Student: The target is a STAS/SEC14 domain-containing protein from Flavobacteriaceae: MIEKIKELPPNMIGFKTAGHIIKGDVDFVTSEVRLLIEDTQKLNYLLFFDNSPTDFTLGAWLHEALLSIKNITKWTRAAIVTDCQRMINFTKVFNKIMPGEFKGFKKEDYLLAVDWTAEKIDLD

The starting minibinder is: MTEKERVKKFKEANMELVALLLEEEADIKNPDEDDYKEARELLRLRRKLRKATTKKEVKAVHNDIQDFLHAALERRFNQ

In silico complex, binder last:
Amino acid sequence: MIEKIKELPPNMIGFKTAGHIIKGDVDFVTSEVRLLIEDTQKLNYLLFFDNSPTDFTLGAWLHEALLSIKNITKWTRAAIVTDCQRMINFTKVFNKIMPGEFKGFKKEDYLLAVDWTAEKIDLD
Amino acid sequence: MTEKERVKKFKEANMELVALLLEEEADIKNPDEDDYKEARELLRLRRKLRKATTKKEVKAVHNDIQDFLHAALERRFNQ
Repeated sequence: MIEKIKELPPNMIGFKTAGHIIKGDVDFVTSEVRLLIEDTQKLNYLLFFDNSPTDFTLGAWLHEALLSIKNITKWTRAAIVTDCQRMINFTKVFNKIMPGEFKGFKKEDYLLAVDWTAEKIDLD
Repeated sequence: MTEKERVKKFKEANMELVALLLEEEADIKNPDEDDYKEARELLRLRRKLRKATTKKEVKAVHNDIQDFLHAALERRFNQ
């Protein structure tokens, strides 16, 4: 299940996920992301993992990220907010491969992740 | 940074990705035949990546890895 996060800066889009991710969730994210890209010509994207899903795997995260936006405009910034260290490690590897900037954040750093994703601050 | 160094770093990053994906396959409880097929394909891609030395060769394997990921997702959502 994926829900769009409300009250974010207008130049970004954010989603909260809990439990198992299904095709309908991927289609929803894809549709919303296309609207943002059409409006801003950038993809500033945040994904928040509200729970520790029992079925969540690195593969599911990668599949969602790749399929949702594989054939649409350039990634600018992508934030993954999670307490799962394996996911944060994957995001570091993915950042070396893909165009744009990909960063993982712990849940306690959510507000920092939002500011970074919206290009209000630079981290490095 | 030279082109040779950039190609080496890109190859290493793809090697790290394949290693992470293989760890995910190893953690599957009660794997089915499709899970085994995916693990075998990841092992094939790792071998191909290890042999790749030129920018063209590394890029080709990178594209094969992306195709693998796309196909694996389609399988899961069409079941």

All structures and outcomes here are computed predictions about the interface, not measurements.

The binder's Ala13 rests against the target's Lys96 and Ile97. Does A13R push predicted affinity up or down?

Tutor: Far down, so the starting design remains the incumbent. No reliable bound arrangement emerges. Arginine is probably too bulky for this spot, and its charge may repel Lys96.

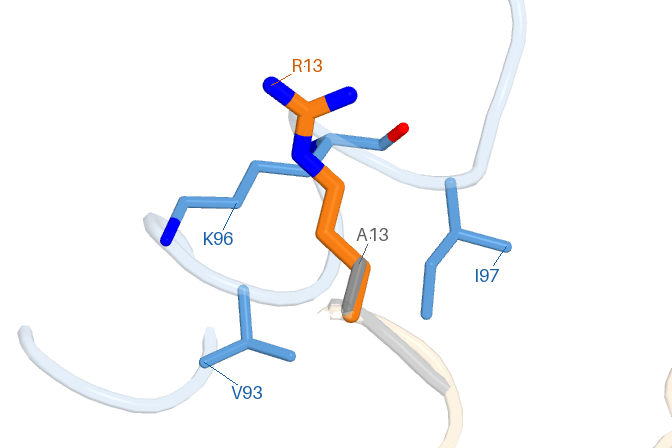
A13R laid onto the earlier pose, with the old side chain gray, the new one orange, and target Val93, Lys96 and Ile97 blue. Throughout, dashed lines are the polar contacts of just the one model drawn; the text follows the consensus of the predictions, so the two can differ.

Student: Phe77, on the binder's third helix, touches target Ile22, Lys23 and Val26. Is F77W a gain, a loss or a wash?

Tutor: A predicted gain, and this candidate becomes the incumbent. Trp77 meets target Val26 and Glu64, so the larger ring may span this patch better.

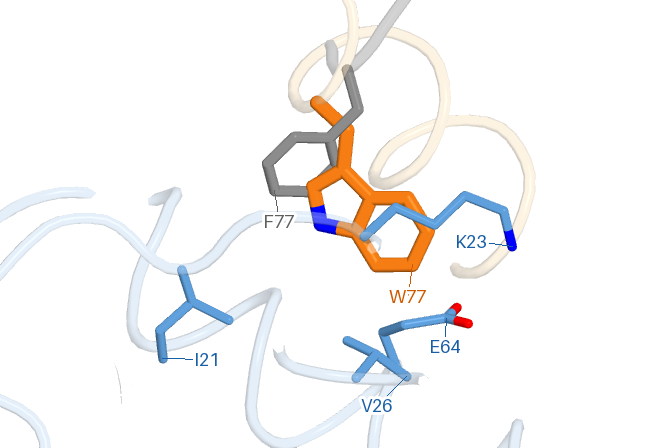
F77W, with the old binder laid onto the new pose, near target Ile21, Lys23, Val26 and Glu64.

Student: The binder's Glu16 lies against target Val93 and forms a salt bridge with Lys96. What's the likely effect of E16K?

Tutor: Likely a large loss in binding. The candidate cannot be placed confidently on the target, presumably because an attractive charge pair becomes a repulsive one.

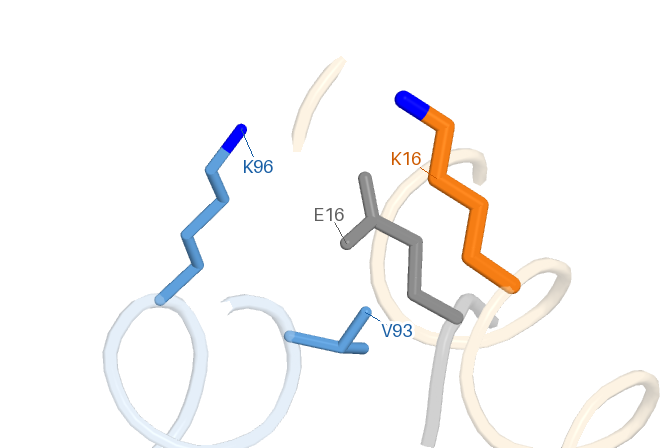
E16K beside target Val93 and Lys96.

Student: Leu69, on the binder's third helix, contacts target His63. Does L69M reduce affinity?

Tutor: No, predicted affinity increases, and the mutation is kept. Met69 retains His63 and adds target Ala60, perhaps because its flexible chain fits more easily. Binder Leu20 also gains target Asn89, and binder Leu21 gains Gly59. Binder Leu73 trades His63 for Trp61, while Trp77 loses Glu64.

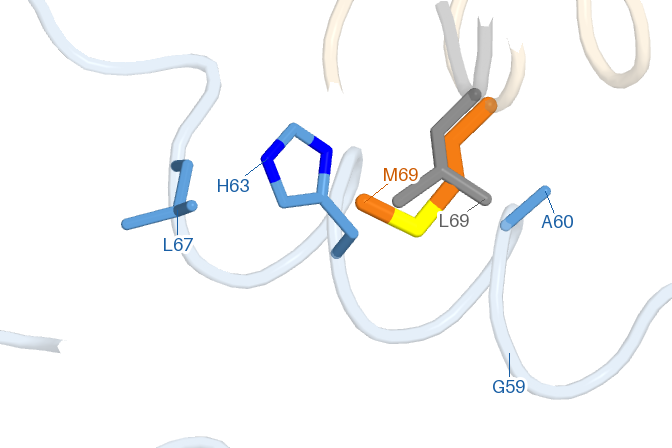
L69M among target Gly59, Ala60, His63 and Leu67.

Student: The binder's His70 now touches and hydrogen-bonds to target Glu64. Does H70K raise binding?

Tutor: It doesn't; modelled binding is flat, so His70 stays. Lysine still touches Glu64 without the hydrogen bond, and its positive charge may compensate.

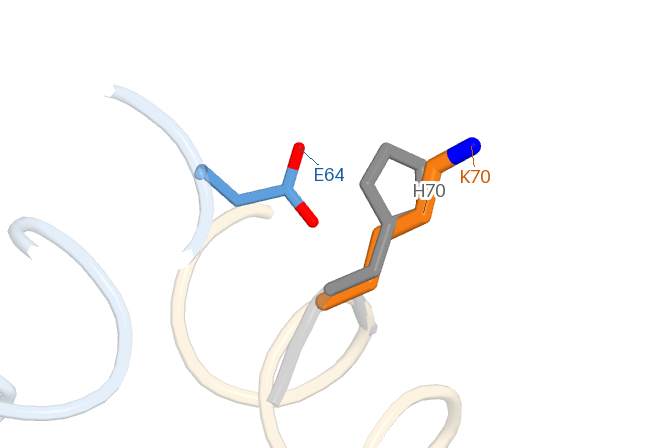
H70K next to target Glu64.

Student: Arg50, on the binder's second helix, has no lasting contact with the target. Is R50K likely to gain or lose affinity?

Tutor: Likely neither, and the incumbent stands. Lys50 keeps the charge and also makes no stable contact, although a hydrogen bond appears between binder Gln66 and target His63.

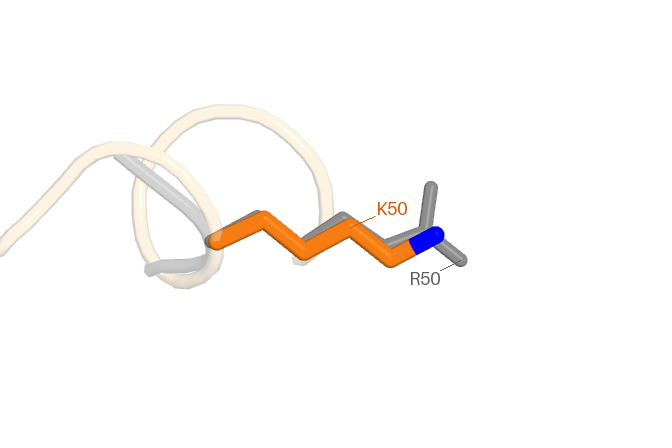
R50K, with no target residue close enough to draw.

Student: The binder's Arg76 leans on target Phe56 and Thr57, hydrogen-bonding to the latter. Which way does R76Y move affinity?

Tutor: Down, in the prediction. Tyr76 touches target His20 and Thr57 and hydrogen-bonds to His20, and the Gln66 bond to His63 appears again. Those gains may not repay losing the Thr57 bond, the Phe56 contact and binder Leu21's contact with Gly59.

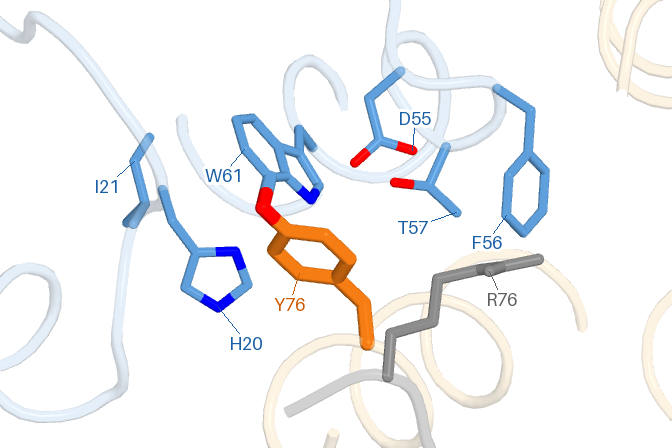
R76Y with target His20, Phe56, Thr57 and their neighbours.

Student: The binder's His62 only grazes target Ile97. Quick check on H62E: gain, loss or wash?

Tutor: A computed wash, so it isn't kept. Glu62 grazes Ile97 too, which suggests a peripheral position. Binder Leu17 picks up target Phe94 without evident benefit.

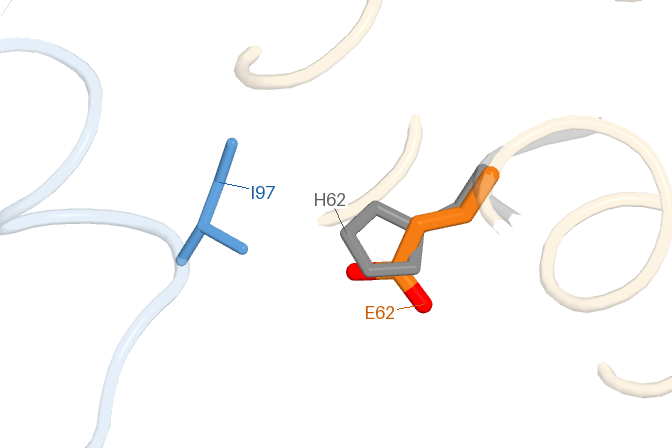
H62E near target Ile97.

Student: Met15, on the binder's first helix, makes no consistent target contact. What should I expect from M15L?

Tutor: Likely no real change, and Met15 stays. Leucine doesn't engage the target either, which probably explains it.

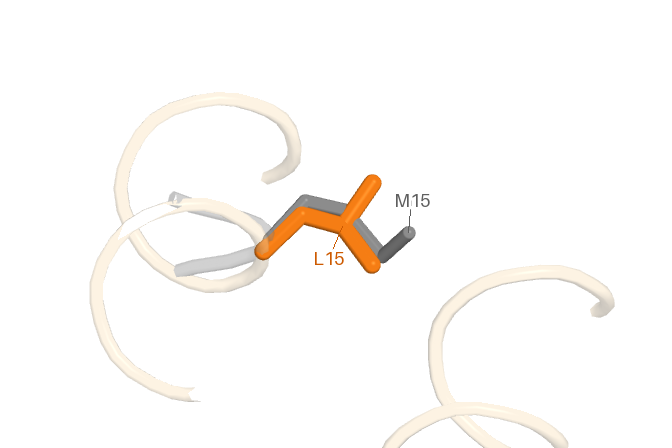
M15L, with no target residue within drawing range.

Student: The binder's Glu24 touches target Phe56, Thr57 and Leu58, and hydrogen-bonds to the backbone of Leu58 and Gly59. Does E24Q reduce affinity?

Tutor: No, predicted affinity seems steady, and the incumbent stays. Gln24 keeps only Phe56, and binder Leu21 loses Gly59. The contacts don't explain why this costs so little.

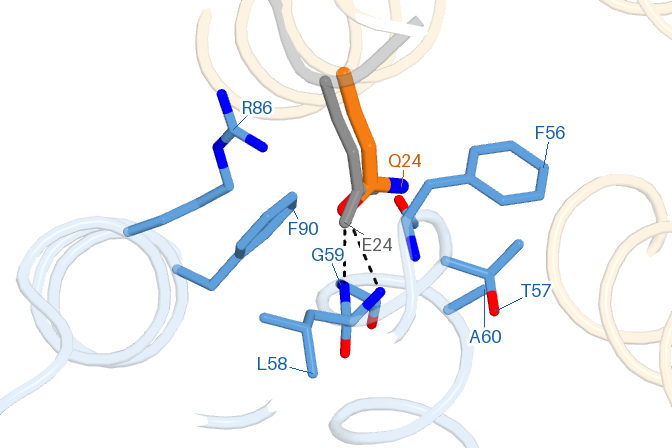
E24Q beside target Phe56, Thr57, Leu58, Gly59 and Arg86.

Student: In the incumbent, Trp77 sits against target Ile22, Lys23 and Val26 and hydrogen-bonds to the backbone of Ile21. Tell me whether W77V raises binding.

Tutor: It doesn't; it lowers predicted binding. Val77 reaches only Ile21 and Ile22, and its side chain cannot hydrogen-bond. Binder Leu21 loses Gly59 and binder Glu24 loses Thr57, so the cost may extend beyond this site.

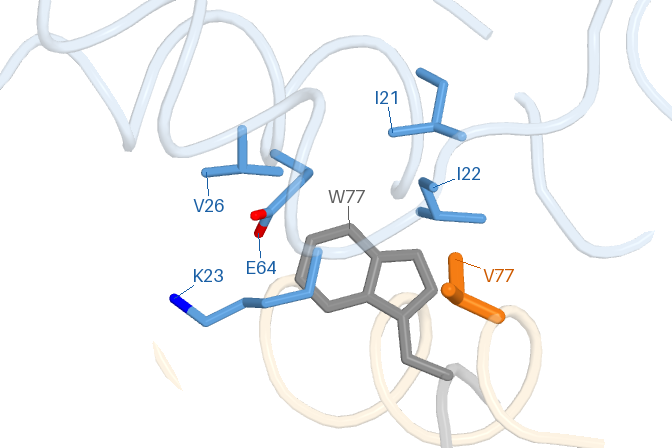
W77V with target Ile21, Ile22, Lys23 and Val26.

Student: W77E replaces that same ring with an acid. Is this candidate likely to gain or lose affinity?

Tutor: Likely neither; computed affinity holds, and Trp77 stays. Yet Glu77 has no stable target contact, binder Glu74 loses its salt bridge to Lys23, and Leu21 loses Gly59. New hydrogen bonds, from binder Glu24 to the Thr57 backbone and from Gln66 to His63, may compensate. Losing the ring therefore can't by itself explain valine's result.

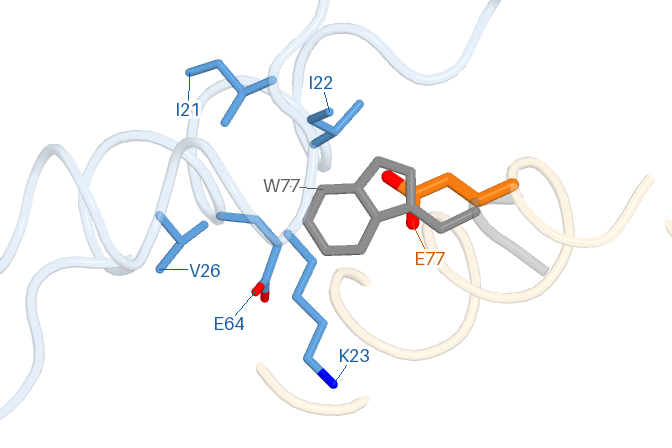
W77E with target Ile21, Ile22, Lys23 and Val26.

Student: Phe10, on the binder's first helix, presses against target Ile97. Does F10W send affinity up or down?

Tutor: Down, as modelled. Trp10 only brushes Ile97, suggesting that the bigger ring cannot settle where phenylalanine does.

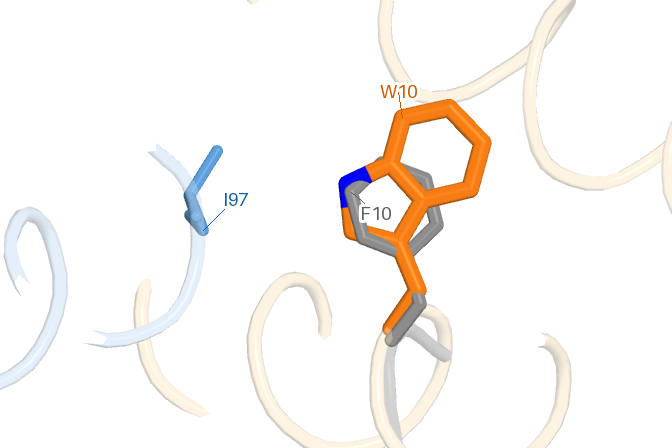
F10W beside target Ile97.

Student: Back to binder Glu16, with its Val93 contact and Lys96 salt bridge. Is E16I a gain, a loss or a wash?

Tutor: A large predicted loss, with no dependable placement on the target. Isoleucine is uncharged, so repulsion can't account for both mutations here. The missing salt bridge is the likelier common cause.

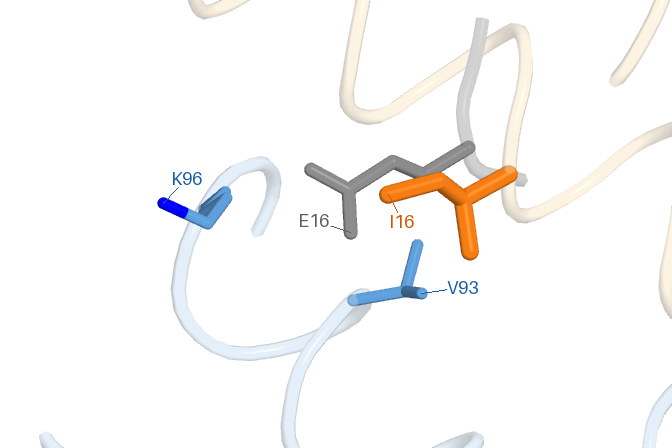
E16I near target Val93 and Lys96.

Student: And binder Glu24, which bonds to the target backbone at Leu58 and Gly59: what's the likely effect of E24W?

Tutor: A large loss in binding is expected. Trp24 lies against target Arg86 and Phe90 instead. Binder Leu20 loses Asn89, and Leu21 loses Gly59 and Phe90. Since glutamine drops the backbone bonds harmlessly, the likelier problem is bulk disturbing the neighbouring leucines.

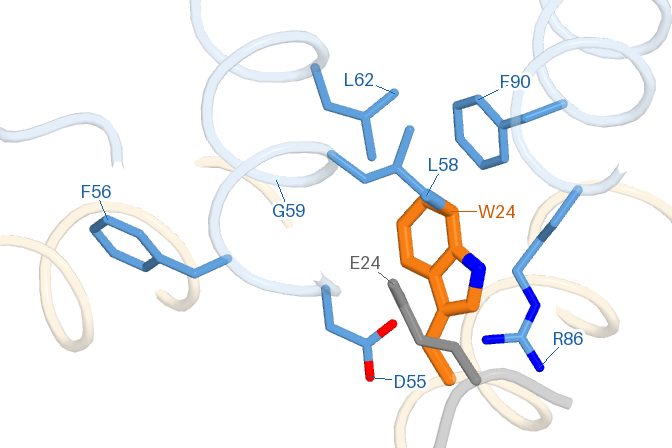
E24W among target Phe56, Leu58, Gly59, Arg86 and Phe90.

Student: Gln66, on the binder's third helix, touches target His63. Does Q66E reduce affinity?

Tutor: No, predicted affinity increases, making this the incumbent. Glu66 keeps that contact and hydrogen-bonds to His63. Binder Leu17 and Met69 gain target Phe94, while Leu21 loses Gly59 and His70 loses its bond to Glu64. Glutamine bonds to His63 in other candidates without a gain, so the carboxylate may be the better partner for histidine.

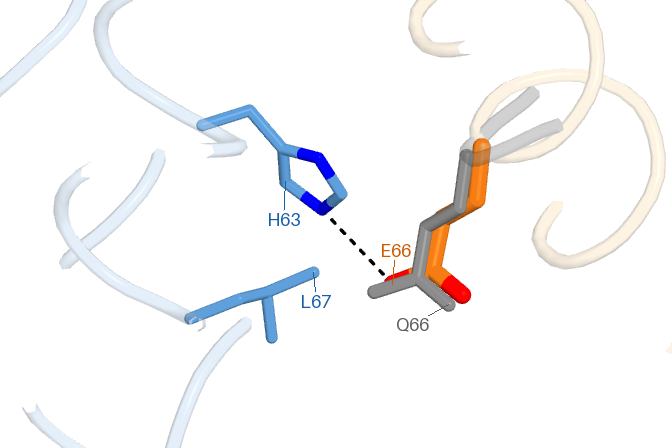
Q66E beside target His63 and Leu67.

Student: The binder's His70 now only skims target Glu64. Does H70K raise binding in this setting?

Tutor: It doesn't; predicted binding is flat, and His70 stays. Lys70 makes no persistent contact, suggesting that this position contributes little.

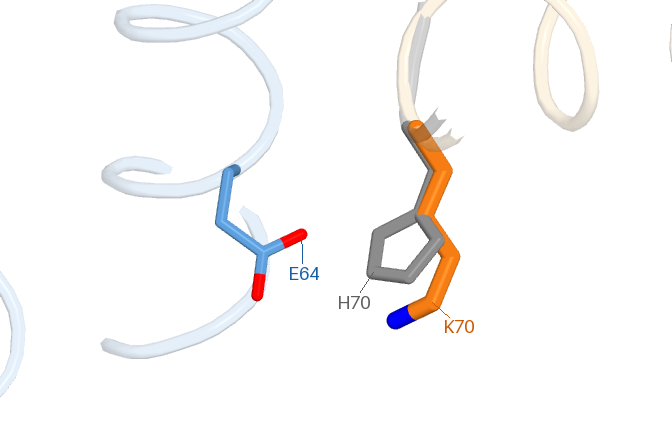
H70K near target Glu64.

Student: Which design comes out best overall?

Tutor: The one carrying F77W, L69M and Q66E. It has a confidently modelled interface and is predicted to bind far better than the start: MTEKERVKKFKEANMELVALLLEEEADIKNPDEDDYKEARELLRLRRKLRKATTKKEVKAVHNDIEDFMHAALERRWNQ

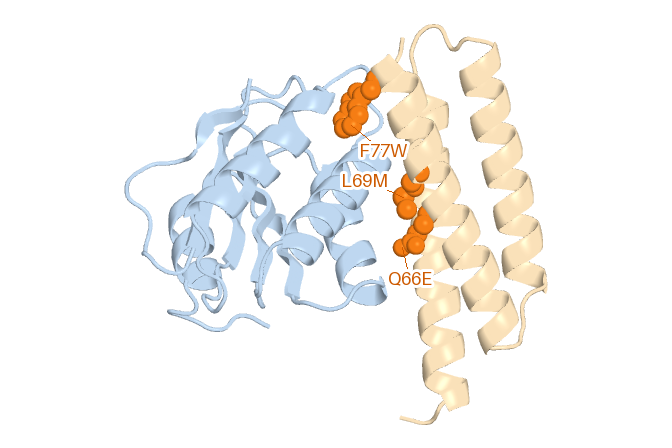
The whole final complex, with the target pale blue, the binder pale orange and the mutated side chains as orange spheres.

Student: So what does this target want from a binder?

Tutor: On the binder's first helix, the predictions favor a small residue at 13, against target Lys96 and Ile97, and an acid at 16 to pair with Lys96. Binder Leu17, Leu20 and Leu21 cover the hydrophobic patch around target Phe90, and Asp27 pairs with target Arg86, though none of these is varied. Binder position 24 accepts glutamate or glutamine.

On the third helix, they favor glutamate at 66 for target His63, methionine at 69 against Ala60, His63 and Phe94, and arginine at 76 for Thr57. Tryptophan at 77 lies against target Ile22, Lys23 and Trp61, though glutamate does about as well. Binder Leu73 adds packing around Trp61, and Glu74 pairs with Lys23.

They disfavor arginine at 13, lysine or isoleucine at 16, tryptophan at 10 or 24, tyrosine at 76 and valine at 77. The mutations tried at 15, 50, 62 and 70, on the fringe of the interface or outside it, make little predicted difference.